# Side-chain swaps in a nanobody against a YCII-related protein

The target was a YCII-related domain-containing protein from Devosiaceae.

Target sequence: MKFLTMVKTLNPEVARQPPQALMQAIVQLGMEAGARMTETGGMSLAGTVSTRQGQLLTDGPFAEAKEMVGGYAIYELDSDAEIVRWTERFVELHRKHWPEWDGEVTILHLQQFNMAG

Starting nanobody, numbered sequentially: EVQVVESGGGLVQPGGSLRLSCAASGFTRALILKRWGWYRQAPGNQHERVAIIYSDGSTDYPDSVKGRFTISRDNAKNTGYLQMNSLKSEDTAVYYCATTLGGYYGAELEYWGQGTQVTVSS

A model of the two together, with the target as the first chain:
């Protein structure tokens, strides 16, 4: 099963700079996940393209903006329970190393197209 | 364990050449290294940056080494290199490799080697 996790900070005016100890712990957790974590990185908003009342609306790309809005990871795991456990461990590292952080992790299934059925 | 290890240092005559290598190990394939850097420190001095190579292949050098030193990287091997040509006595120093992992929230982690001695003398 393939999952996408996305993390965001809910209090960016207070929690502006992650402690180095947190970042080191996140890297260690990713190494422990090993091949189960297939991709990870930061996220920044590049822009939006939408439609409203038949009108195409484009906002961006934001060429000067390098604002990281969070981070993401892609996991290959056997169950929903496993991704919840990995995500709880990730959030606990924030509680331990960055107690002023208020944030959340969204967990999404990535459902792939099955050609054989 | 994450390890960064330099090699290729040694004794060389003025005008000579050396090639330094820097190997990073212990990273998973999901943890992609953003950039490689070489730094040097002579006794009594602070670290001086001598070369950076970014993930897009662009490079940056200070005037003291520009035209003489060339940084490169092999992403498949997680290895950085420093080719040093036209060496001068003032290039004598311990050379450190560093590689940078980008992370969440725009944070970066640097991983440093233990250093390799380069001595330029007749």
């Amino acid at each position: 099963m393939k999952f996408l996790t996305m993390v965001k900070t809910l209090n960016p005016e207070v929690a502006r700079q992650p402690p180095q100890a947190l970042m080191q712990a996140i890297v260690q957790l990713g190494m422990e996940a090993g091949a189960r974590m297939t991709e990870t990185g930061g996220m920044s908003l590049a822009g939006t393209v939408s439609t409203r009342q038949g009108q195409l609306l484009t906002d961006g790309p934001f060429a000067e903006a390098k604002e990281m809005v969070g981070g993401y990871a892609i996991y290959e795991l056997d169950s929903d329970a496993e991704i919840v456990r990995w995500t709880e461990r990730f959030v606990e590292l924030h509680r331990k190393h960055w107690p002023e952080w208020d944030g959340e992790v969204t967990i999404l299934h990535l459902q792939q197209f099955n050609m054989a059925g | 364990e994450v390890q960064v290890v330099e090699s290729g240092g040694g004794l060389v005559q003025p005008g000579g050449s050396l090639r330094l290598s820097c190997a990073a190990s212990g990273f998973t394939r999901a943890l992609i290294l953003k950039r490689w850097g070489w730094y040097r420190q002579a006794p009594g001095n602070q670290h001086e940056r001598v070369a950076i190579i970014y993930s897009d292949g662009s490079t940056d050098y200070p005037d003291s080494v520009k035209g003489r030193f060339t940084i490169s990287r092999d992403n498949a091997k997680n290895t950085g290199y420093l080719q040093m040509n036209s060496l001068k006595s003032e290039d004598t120093a311990v050379y450190y490799c560093a590689t940078t992992l980008g992370g969440y929230y725009g944070a970066e982690l640097e991983y440093w080697g233990q250093g390799t001695q380069v001595t330029v003398s007749s």

Every structure and outcome here came from a model's prediction, not from an experiment.

## Variant 1: A30→Y, L109→V, Y111→W

In the binder's CDR1, A30 lay against target M37, T38 and E39. In CDR3, L109 covered target M23, Q24 and V27, while Y111 grazed V27. The variant seemed to bind far more strongly than the start in the prediction, and became the best design so far.

V109 kept leucine's partners, W111 settled onto target Q24 and V27, and Y30 had no stable contact. Binder R29 gained hydrogen bonds to the target backbone at G34 and M37, and E110's backbone bonded to target Q20, though Y104 and A107 lost some packing. Compact valine beside broad tryptophan may have fitted the target helix better, but no swap was isolated.

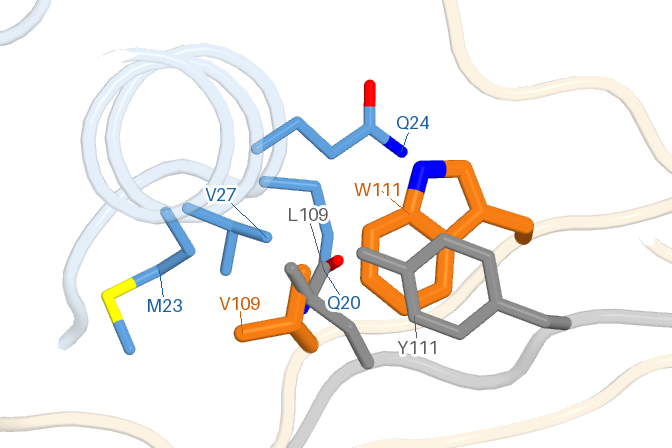
L109→V and Y111→W beside target Q20, M23, Q24 and V27, with old side chains gray, new ones orange and target residues blue. Dashes in these pictures mark polar contacts in a single prediction; a bond that most other predictions lack is treated as absent in the text.

## Variant 2: G26→F, E108→Q

Binder G26 brushed target M31, and E108's backbone hydrogen-bonded to target Q20. Once these swaps were introduced, predicted binding became far weaker, and both were dropped.

No reliable pose emerged. Glutamine can make the same backbone bond, so lost glycine flexibility, added bulk or lost charge seemed likelier causes.

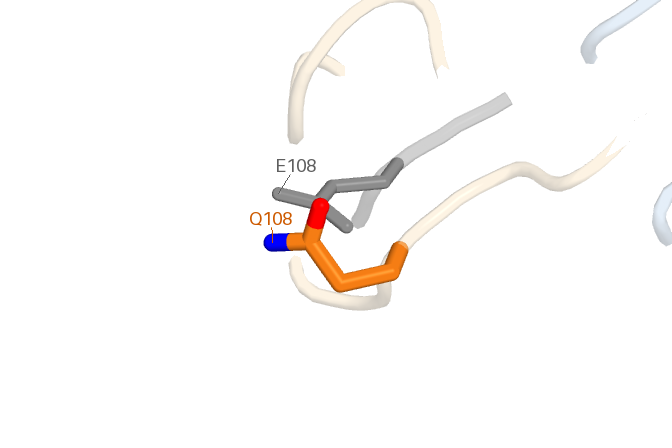
E108→Q overlaid on the earlier pose, with no target residue close enough to draw.

## Variant 3: L31→F, A107→L

Binder L31 had no lasting contact by now, while A107 rested on target P18. When both swaps were applied, the modelled interaction weakened sharply.

The binder could not be placed confidently. Leucine may have been too bulky for alanine's spot against the proline.

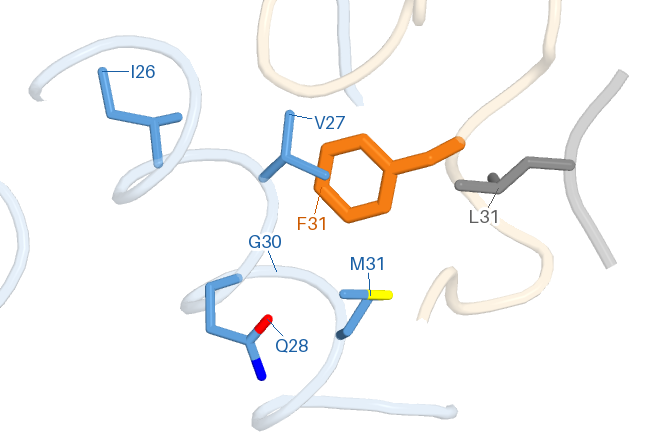
L31→F overlaid on the earlier pose, near target V27, G30 and M31.

## Variant 4: G26→Y, Y105→I, E108→D

Binder Y105 touched target V7, P18, G70 and W98, hydrogen-bonding to H94 and, backbone to backbone, to G70. G26 skimmed target M31, and E108's backbone held target Q20. This variant probably bound much worse, according to the model.

Its placement was uncertain. Isoleucine lacks tyrosine's ring and hydroxyl, a plausible loss among those aromatic neighbors, though the other swaps could have contributed.

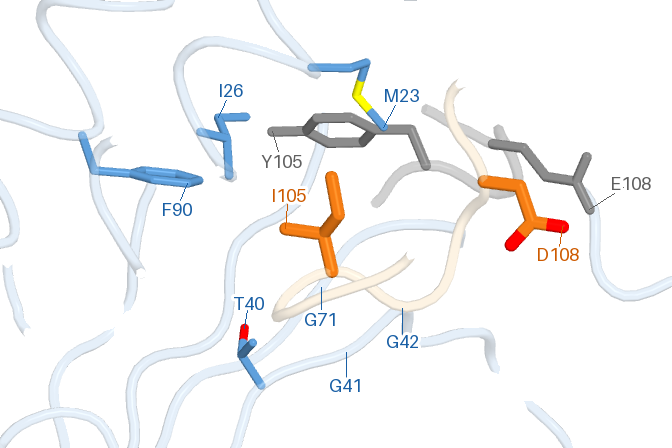
Y105→I and E108→D overlaid on the earlier pose, near target M23, I26, T40 and F90.

## Variant 5: Y104→P, A107→M, V109→L

Binder Y104 nestled among target V7, I26, G41, G71 and F90, hydrogen-bonding to T40 and the Y72 backbone. A107 touched target P18, and V109 target M23, Q24 and V27. The set amounted to a large downgrade in predicted binding.

P104 made only glancing contacts, M107 added target L22 and M23, and L109 missed V27. The binder's R29 and E110 hydrogen bonds also went. Proline probably left empty the space that a ring filled over the target's strand glycines.

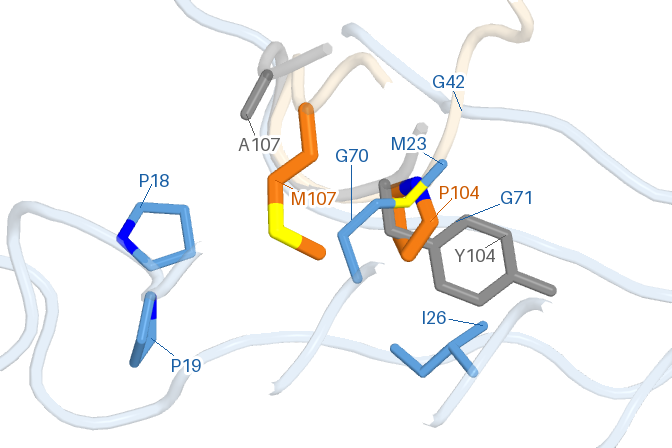
Y104→P and A107→M near target P18, M23, I26 and G71.

## Variant 6: Y105→F, G106→K

Binder Y105 lay against target W98 and bonded to H94, whereas G106 had no consistent partner. The variant appeared to bind far less strongly than the best design so far in the prediction.

The model found no trustworthy arrangement. Removing the hydroxyl may have cost the H94 bond, or lysine may have strained a loop shape that needed glycine.

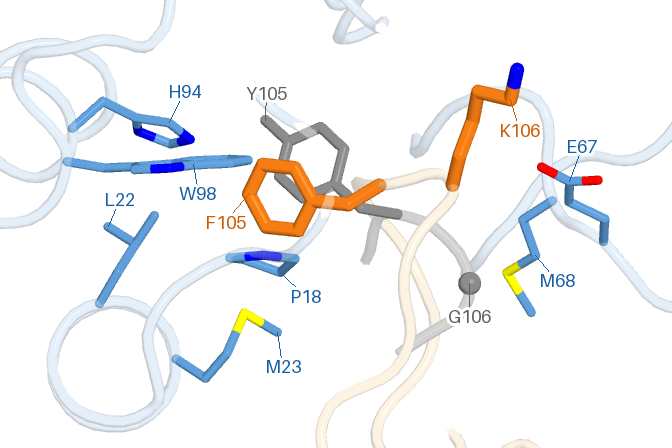
Y105→F and G106→K near target P18, E67, H94 and W98.

## Variant 7: T28→M, R29→N

Binder T28 just reached target M31, and R29 bonded to the target backbone at G34 and M37. With these swaps in, the nanobody became a far weaker predicted binder.

The pose moved: M28 met target V27, G30 and M31, and binder V2 met Q24 and V27. N29 held nothing, F27 left target M31, and Y105 left target G70. The new packing apparently could not replace the old anchors.

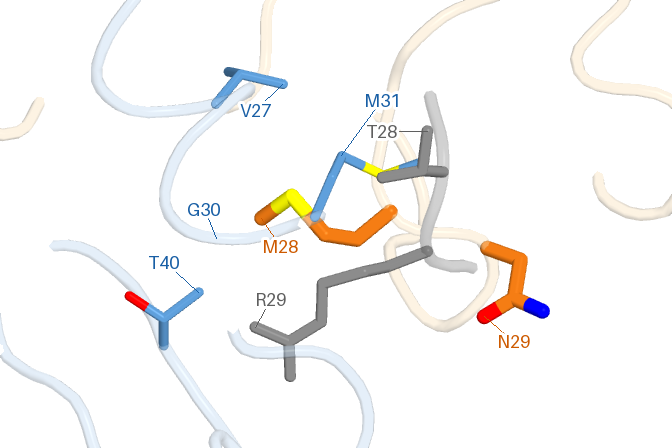
T28→M and R29→N near target V27, G30 and M31, with the old binder overlaid on the new pose.

## Variant 8: K34→F, G102→R

Neither binder K34 in CDR1 nor G102 in CDR3 touched the target consistently. When the pair was applied, predicted binding strengthened, and this became the best design so far.

F34 and R102 made no stable contact either, so the contacts did not explain the gain. An effect on loop shape was one possibility.

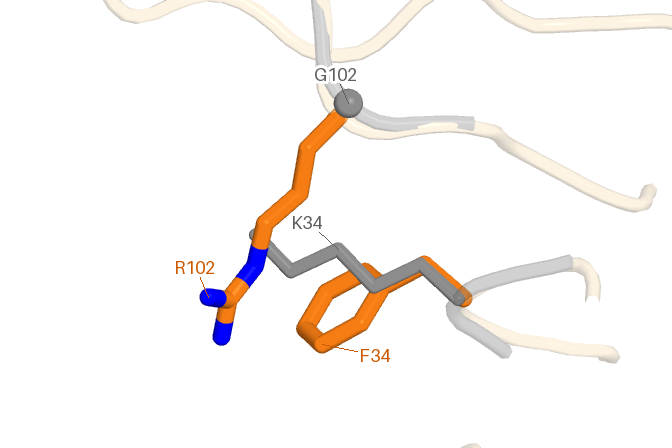
K34→F and G102→R, with no target residue near enough to show.

## Variant 9: Y104→F, W111→Y

Binder Y104 hydrogen-bonded to target T40 and Y72, and W111 covered target Q24 and V27. By the model's estimate, this variant probably bound worse.

F104 stayed among target V7, G71 and F90 but made neither bond, and Y111 touched only Q24. Binder R29 also lost its bond to target M37. Both the missing hydroxyl and the smaller ring at 111 could have mattered.

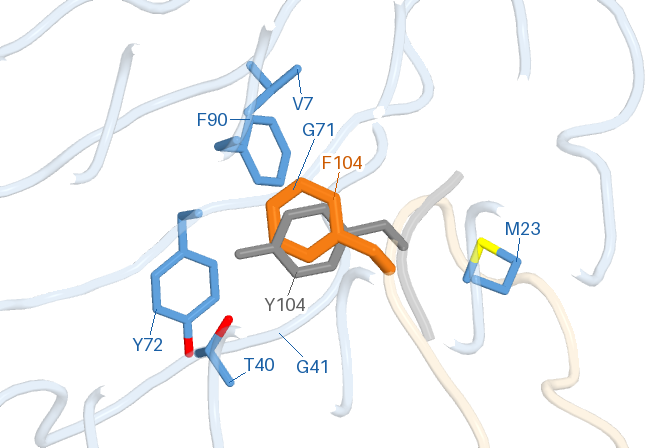
Y104→F among target V7, T40, Y72 and F90.

## Variant 10: I32→V, Y54→T

Binder I32 in CDR1 and Y54 in CDR2 had no regular target partners. These swaps counted as roughly neutral for predicted binding and were not kept.

The smaller replacements also stayed out of steady contact, which probably explained the tolerance.

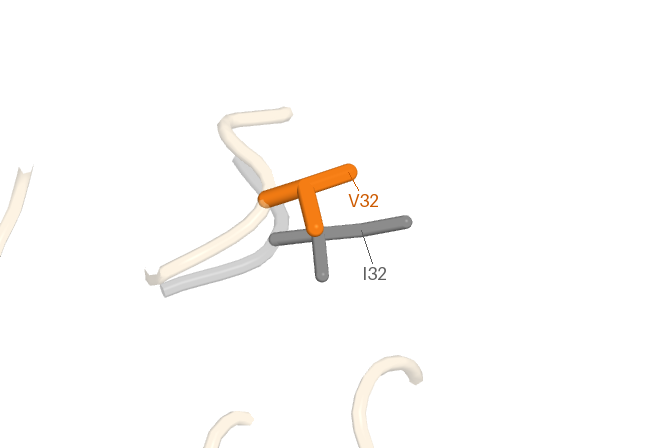
I32→V, with no target residue within drawing range.

## Variant 11: V109→L, W111→Y

Binder V109 and W111 shared target Q24 and V27, with V109 also on M23. Restoring the starting residues seemed to leave predicted binding far below the best design so far.

No dependable pose came out. This suggested that the pair had mattered in variant 1, without separating valine's share from tryptophan's.

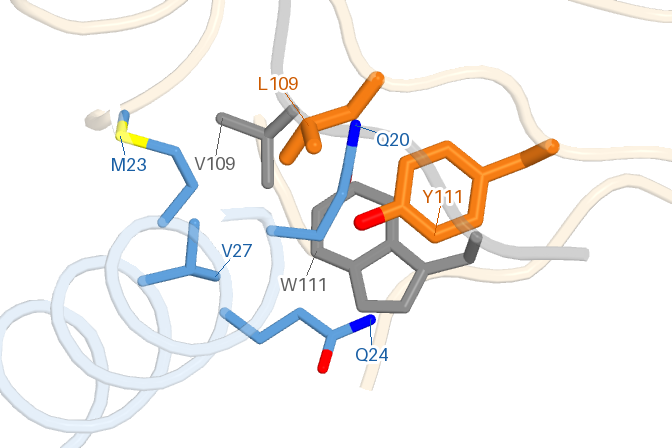
V109→L and W111→Y beside target Q20, M23, Q24 and V27.

## Variant 12: R29→K, V109→L, W111→Y

The same helix-facing reversions came with a swap of binder R29, which bonded to target G34 and M37. Once all were introduced, computed binding again became far weaker.

The complex was unresolved. Since the reversions had already done this alone, little could be learned about lysine.

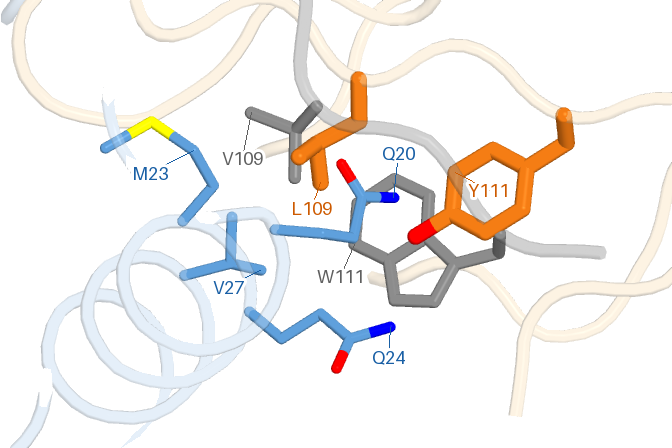
V109→L and W111→Y near target Q20, M23, Q24 and V27.

## Variant 13: L31→F, I32→V, W36→V

None of these binder CDR1 residues had a persistent target contact. With the swaps applied, binding was expected to stay about the same, and they were not carried forward.

The new side chains found no steady partners. Binder R29 lost its bonds and E110 its packing on target Q20, while Y30 and F34 gained target M31 and V2 gained Q28, perhaps an even trade. Tolerance of F31 here pointed toward A107→L as the trouble in variant 3.

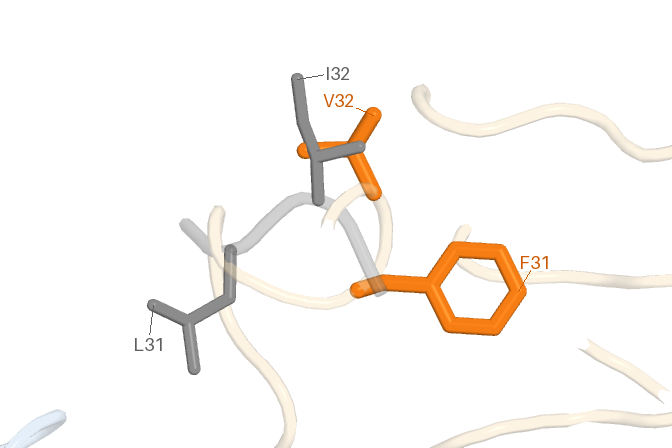
L31→F and I32→V, with the old binder overlaid on the new pose and no target residue close enough to draw.

## Variant 14: Y104→F, E108→V, V109→L

Binder Y104 bonded to target T40 and Y72, E108's backbone bonded to Q20, and V109 sat on the helix at M23, Q24 and V27. The prediction was that this variant probably bound much worse.

It had no convincing pose. The drop exceeded that of variant 9, which shared F104, hinting at a cost from changing 108 or 109.

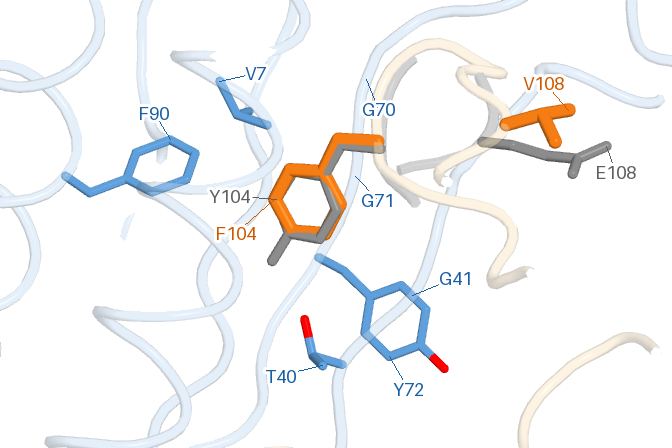
Y104→F and E108→V with target V7, T40, Y72 and F90.

## Variant 15: Y104→Q, E110→S

Binder Y104 lay against target V7 and F90, while E110 leaned on target Q20 and bonded through its backbone to Q20 and Q24. This pair was a major downgrade to modelled binding.

Docking was inconclusive. Serine retains a backbone able to bond, so suspicion fell more on glutamine, which offers polar groups but no flat hydrophobic face.

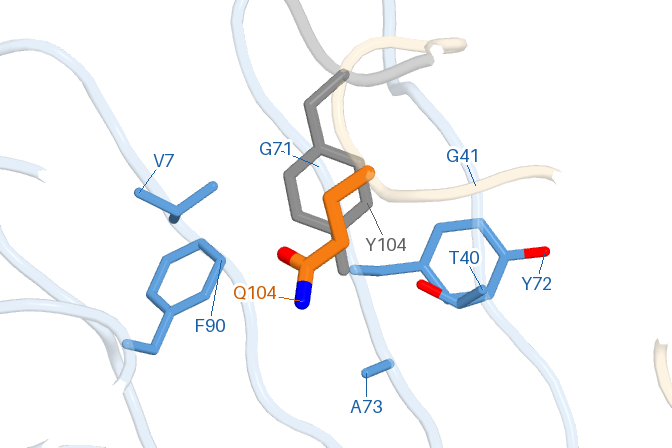
Y104→Q among target V7, T40, Y72 and F90.

## Variant 16: Y104→V, Y105→I, E110→N

The binder's two tyrosines spanned target V7, F90, H94 and W98, and E110 held target Q20 and Q24. In the model, the variant seemed to bind far less strongly.

No clear binding mode appeared. Branched aliphatic side chains presumably could not supply the tyrosines' reach or hydroxyl bonds.

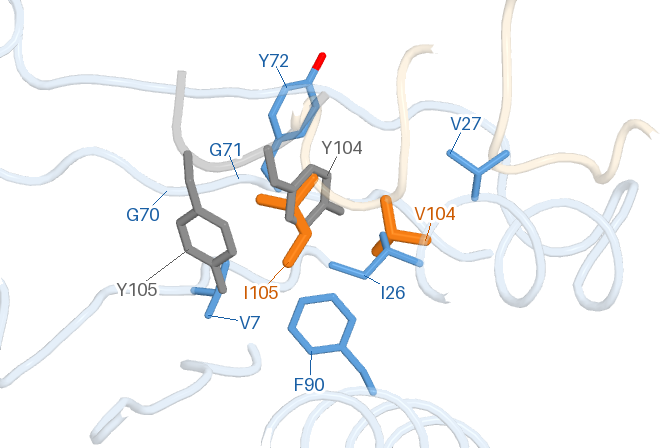
Y104→V and Y105→I overlaid on the earlier pose, near target V7, G71, Y72 and F90.

## Variant 17: R29→L, E108→T

Binder R29 bonded to the backbone of target G34 and M37, and E108's backbone to target Q20. After these swaps, the nanobody became a weaker predicted binder.

T108 kept its bond, while L29 merely rested on target M31 and G34. Hydrophobic packing was probably a poor substitute for arginine's hydrogen-bond donors, although the charge at 108 was lost too.

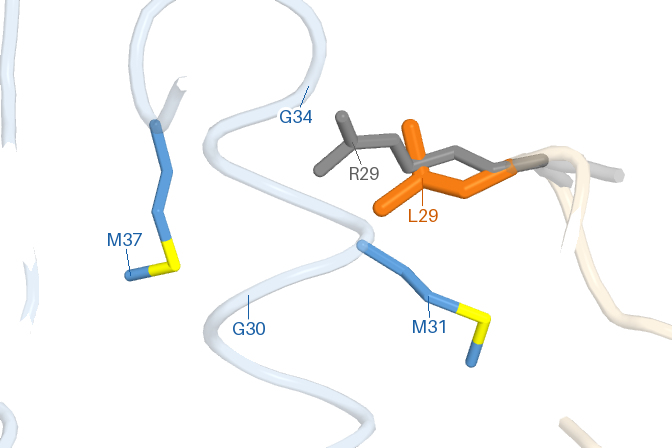
R29→L beside target G30, M31, G34 and M37.

## Variant 18: F27→M, V109→Q, W111→Y

Binder F27 touched target M31, while V109 and W111 covered the helix around target V27. When the swaps were applied, the computed interaction weakened greatly.

The model could not settle on a pose. Polar glutamine may have suited target M23 and V27 poorly, while the other swaps reduced aromatic surface.

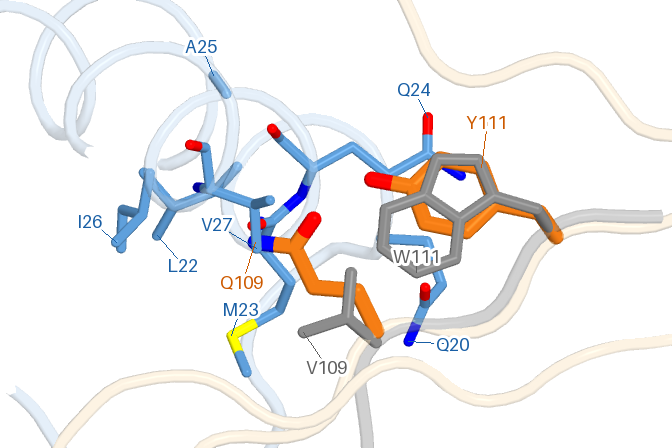
V109→Q and W111→Y overlaid on the earlier pose, near target M23, Q24 and V27.

## Variant 19: R29→K, Y105→F, E110→L

Binder R29 bonded to target G34 and M37, Y105 to G70 and H94, and E110 to Q20 and Q24. Going by the prediction, this variant probably bound far worse.

In a shifted pose, F105 moved into Y104's former site near target T40 and F90, and Y104 lost target V7 and T40. K29 had no stable contact and L110 kept only the Q20 bond, though binder Y30 gained bonds to target M37 and T38. The hydroxyl at 105 may have helped keep the loop in register.

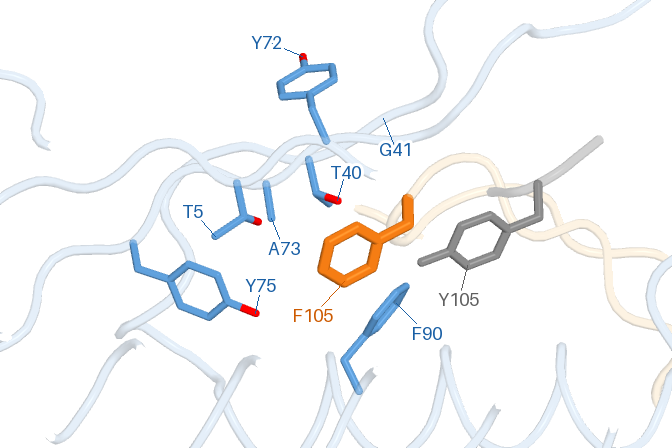
Y105→F near target T40, Y72, A73 and F90, with the old binder overlaid on the new pose.

## The final design and what the target wanted

The overall best was variant 8, carrying A30→Y, K34→F, G102→R, L109→V and Y111→W. Its predicted binding was far better than the start's, with moderate confidence in the interface.

Final sequence: EVQVVESGGGLVQPGGSLRLSCAASGFTRYLILFRWGWYRQAPGNQHERVAIIYSDGSTDYPDSVKGRFTISRDNAKNTGYLQMNSLKSEDTAVYYCATTLRGYYGAEVEWWGQGTQVTVSS

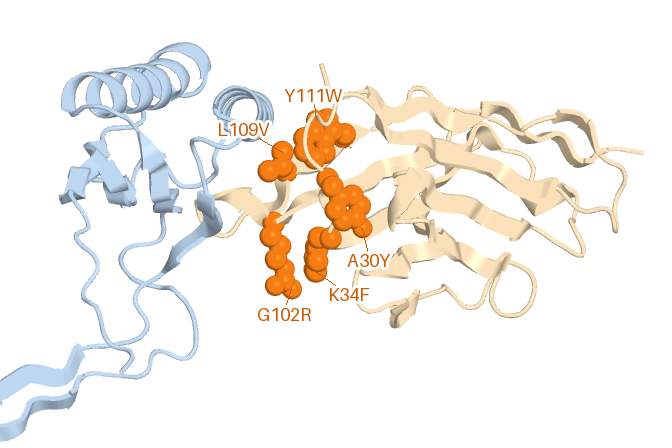
The final complex, with the target pale blue, the binder pale orange and side chains that differ from the start as orange spheres.

The predictions favored an interface carried by CDR3. Tyrosines at binder 104 and 105 combined ring packing with hydrogen bonds, the first to target T40 and Y72 and the second to H94. Against the target helix at M23, Q24 and V27, they favored compact V109 paired with broad W111, supported by L101 and by backbone bonds from 108 and 110. Small alanine seemed to suit 107, beside target P18. In CDR1, they favored F27 on target M31 and arginine at 29 for reaching the target backbone.

Most of these preferences were inferred from combined swaps. The changes to avoid, on this evidence, were replacing either tyrosine, enlarging binder 26, 106 or 107, and making 109 longer or polar. The predictions left more freedom at binder 31, 32, 36 and 54, which made no steady contact in the final design.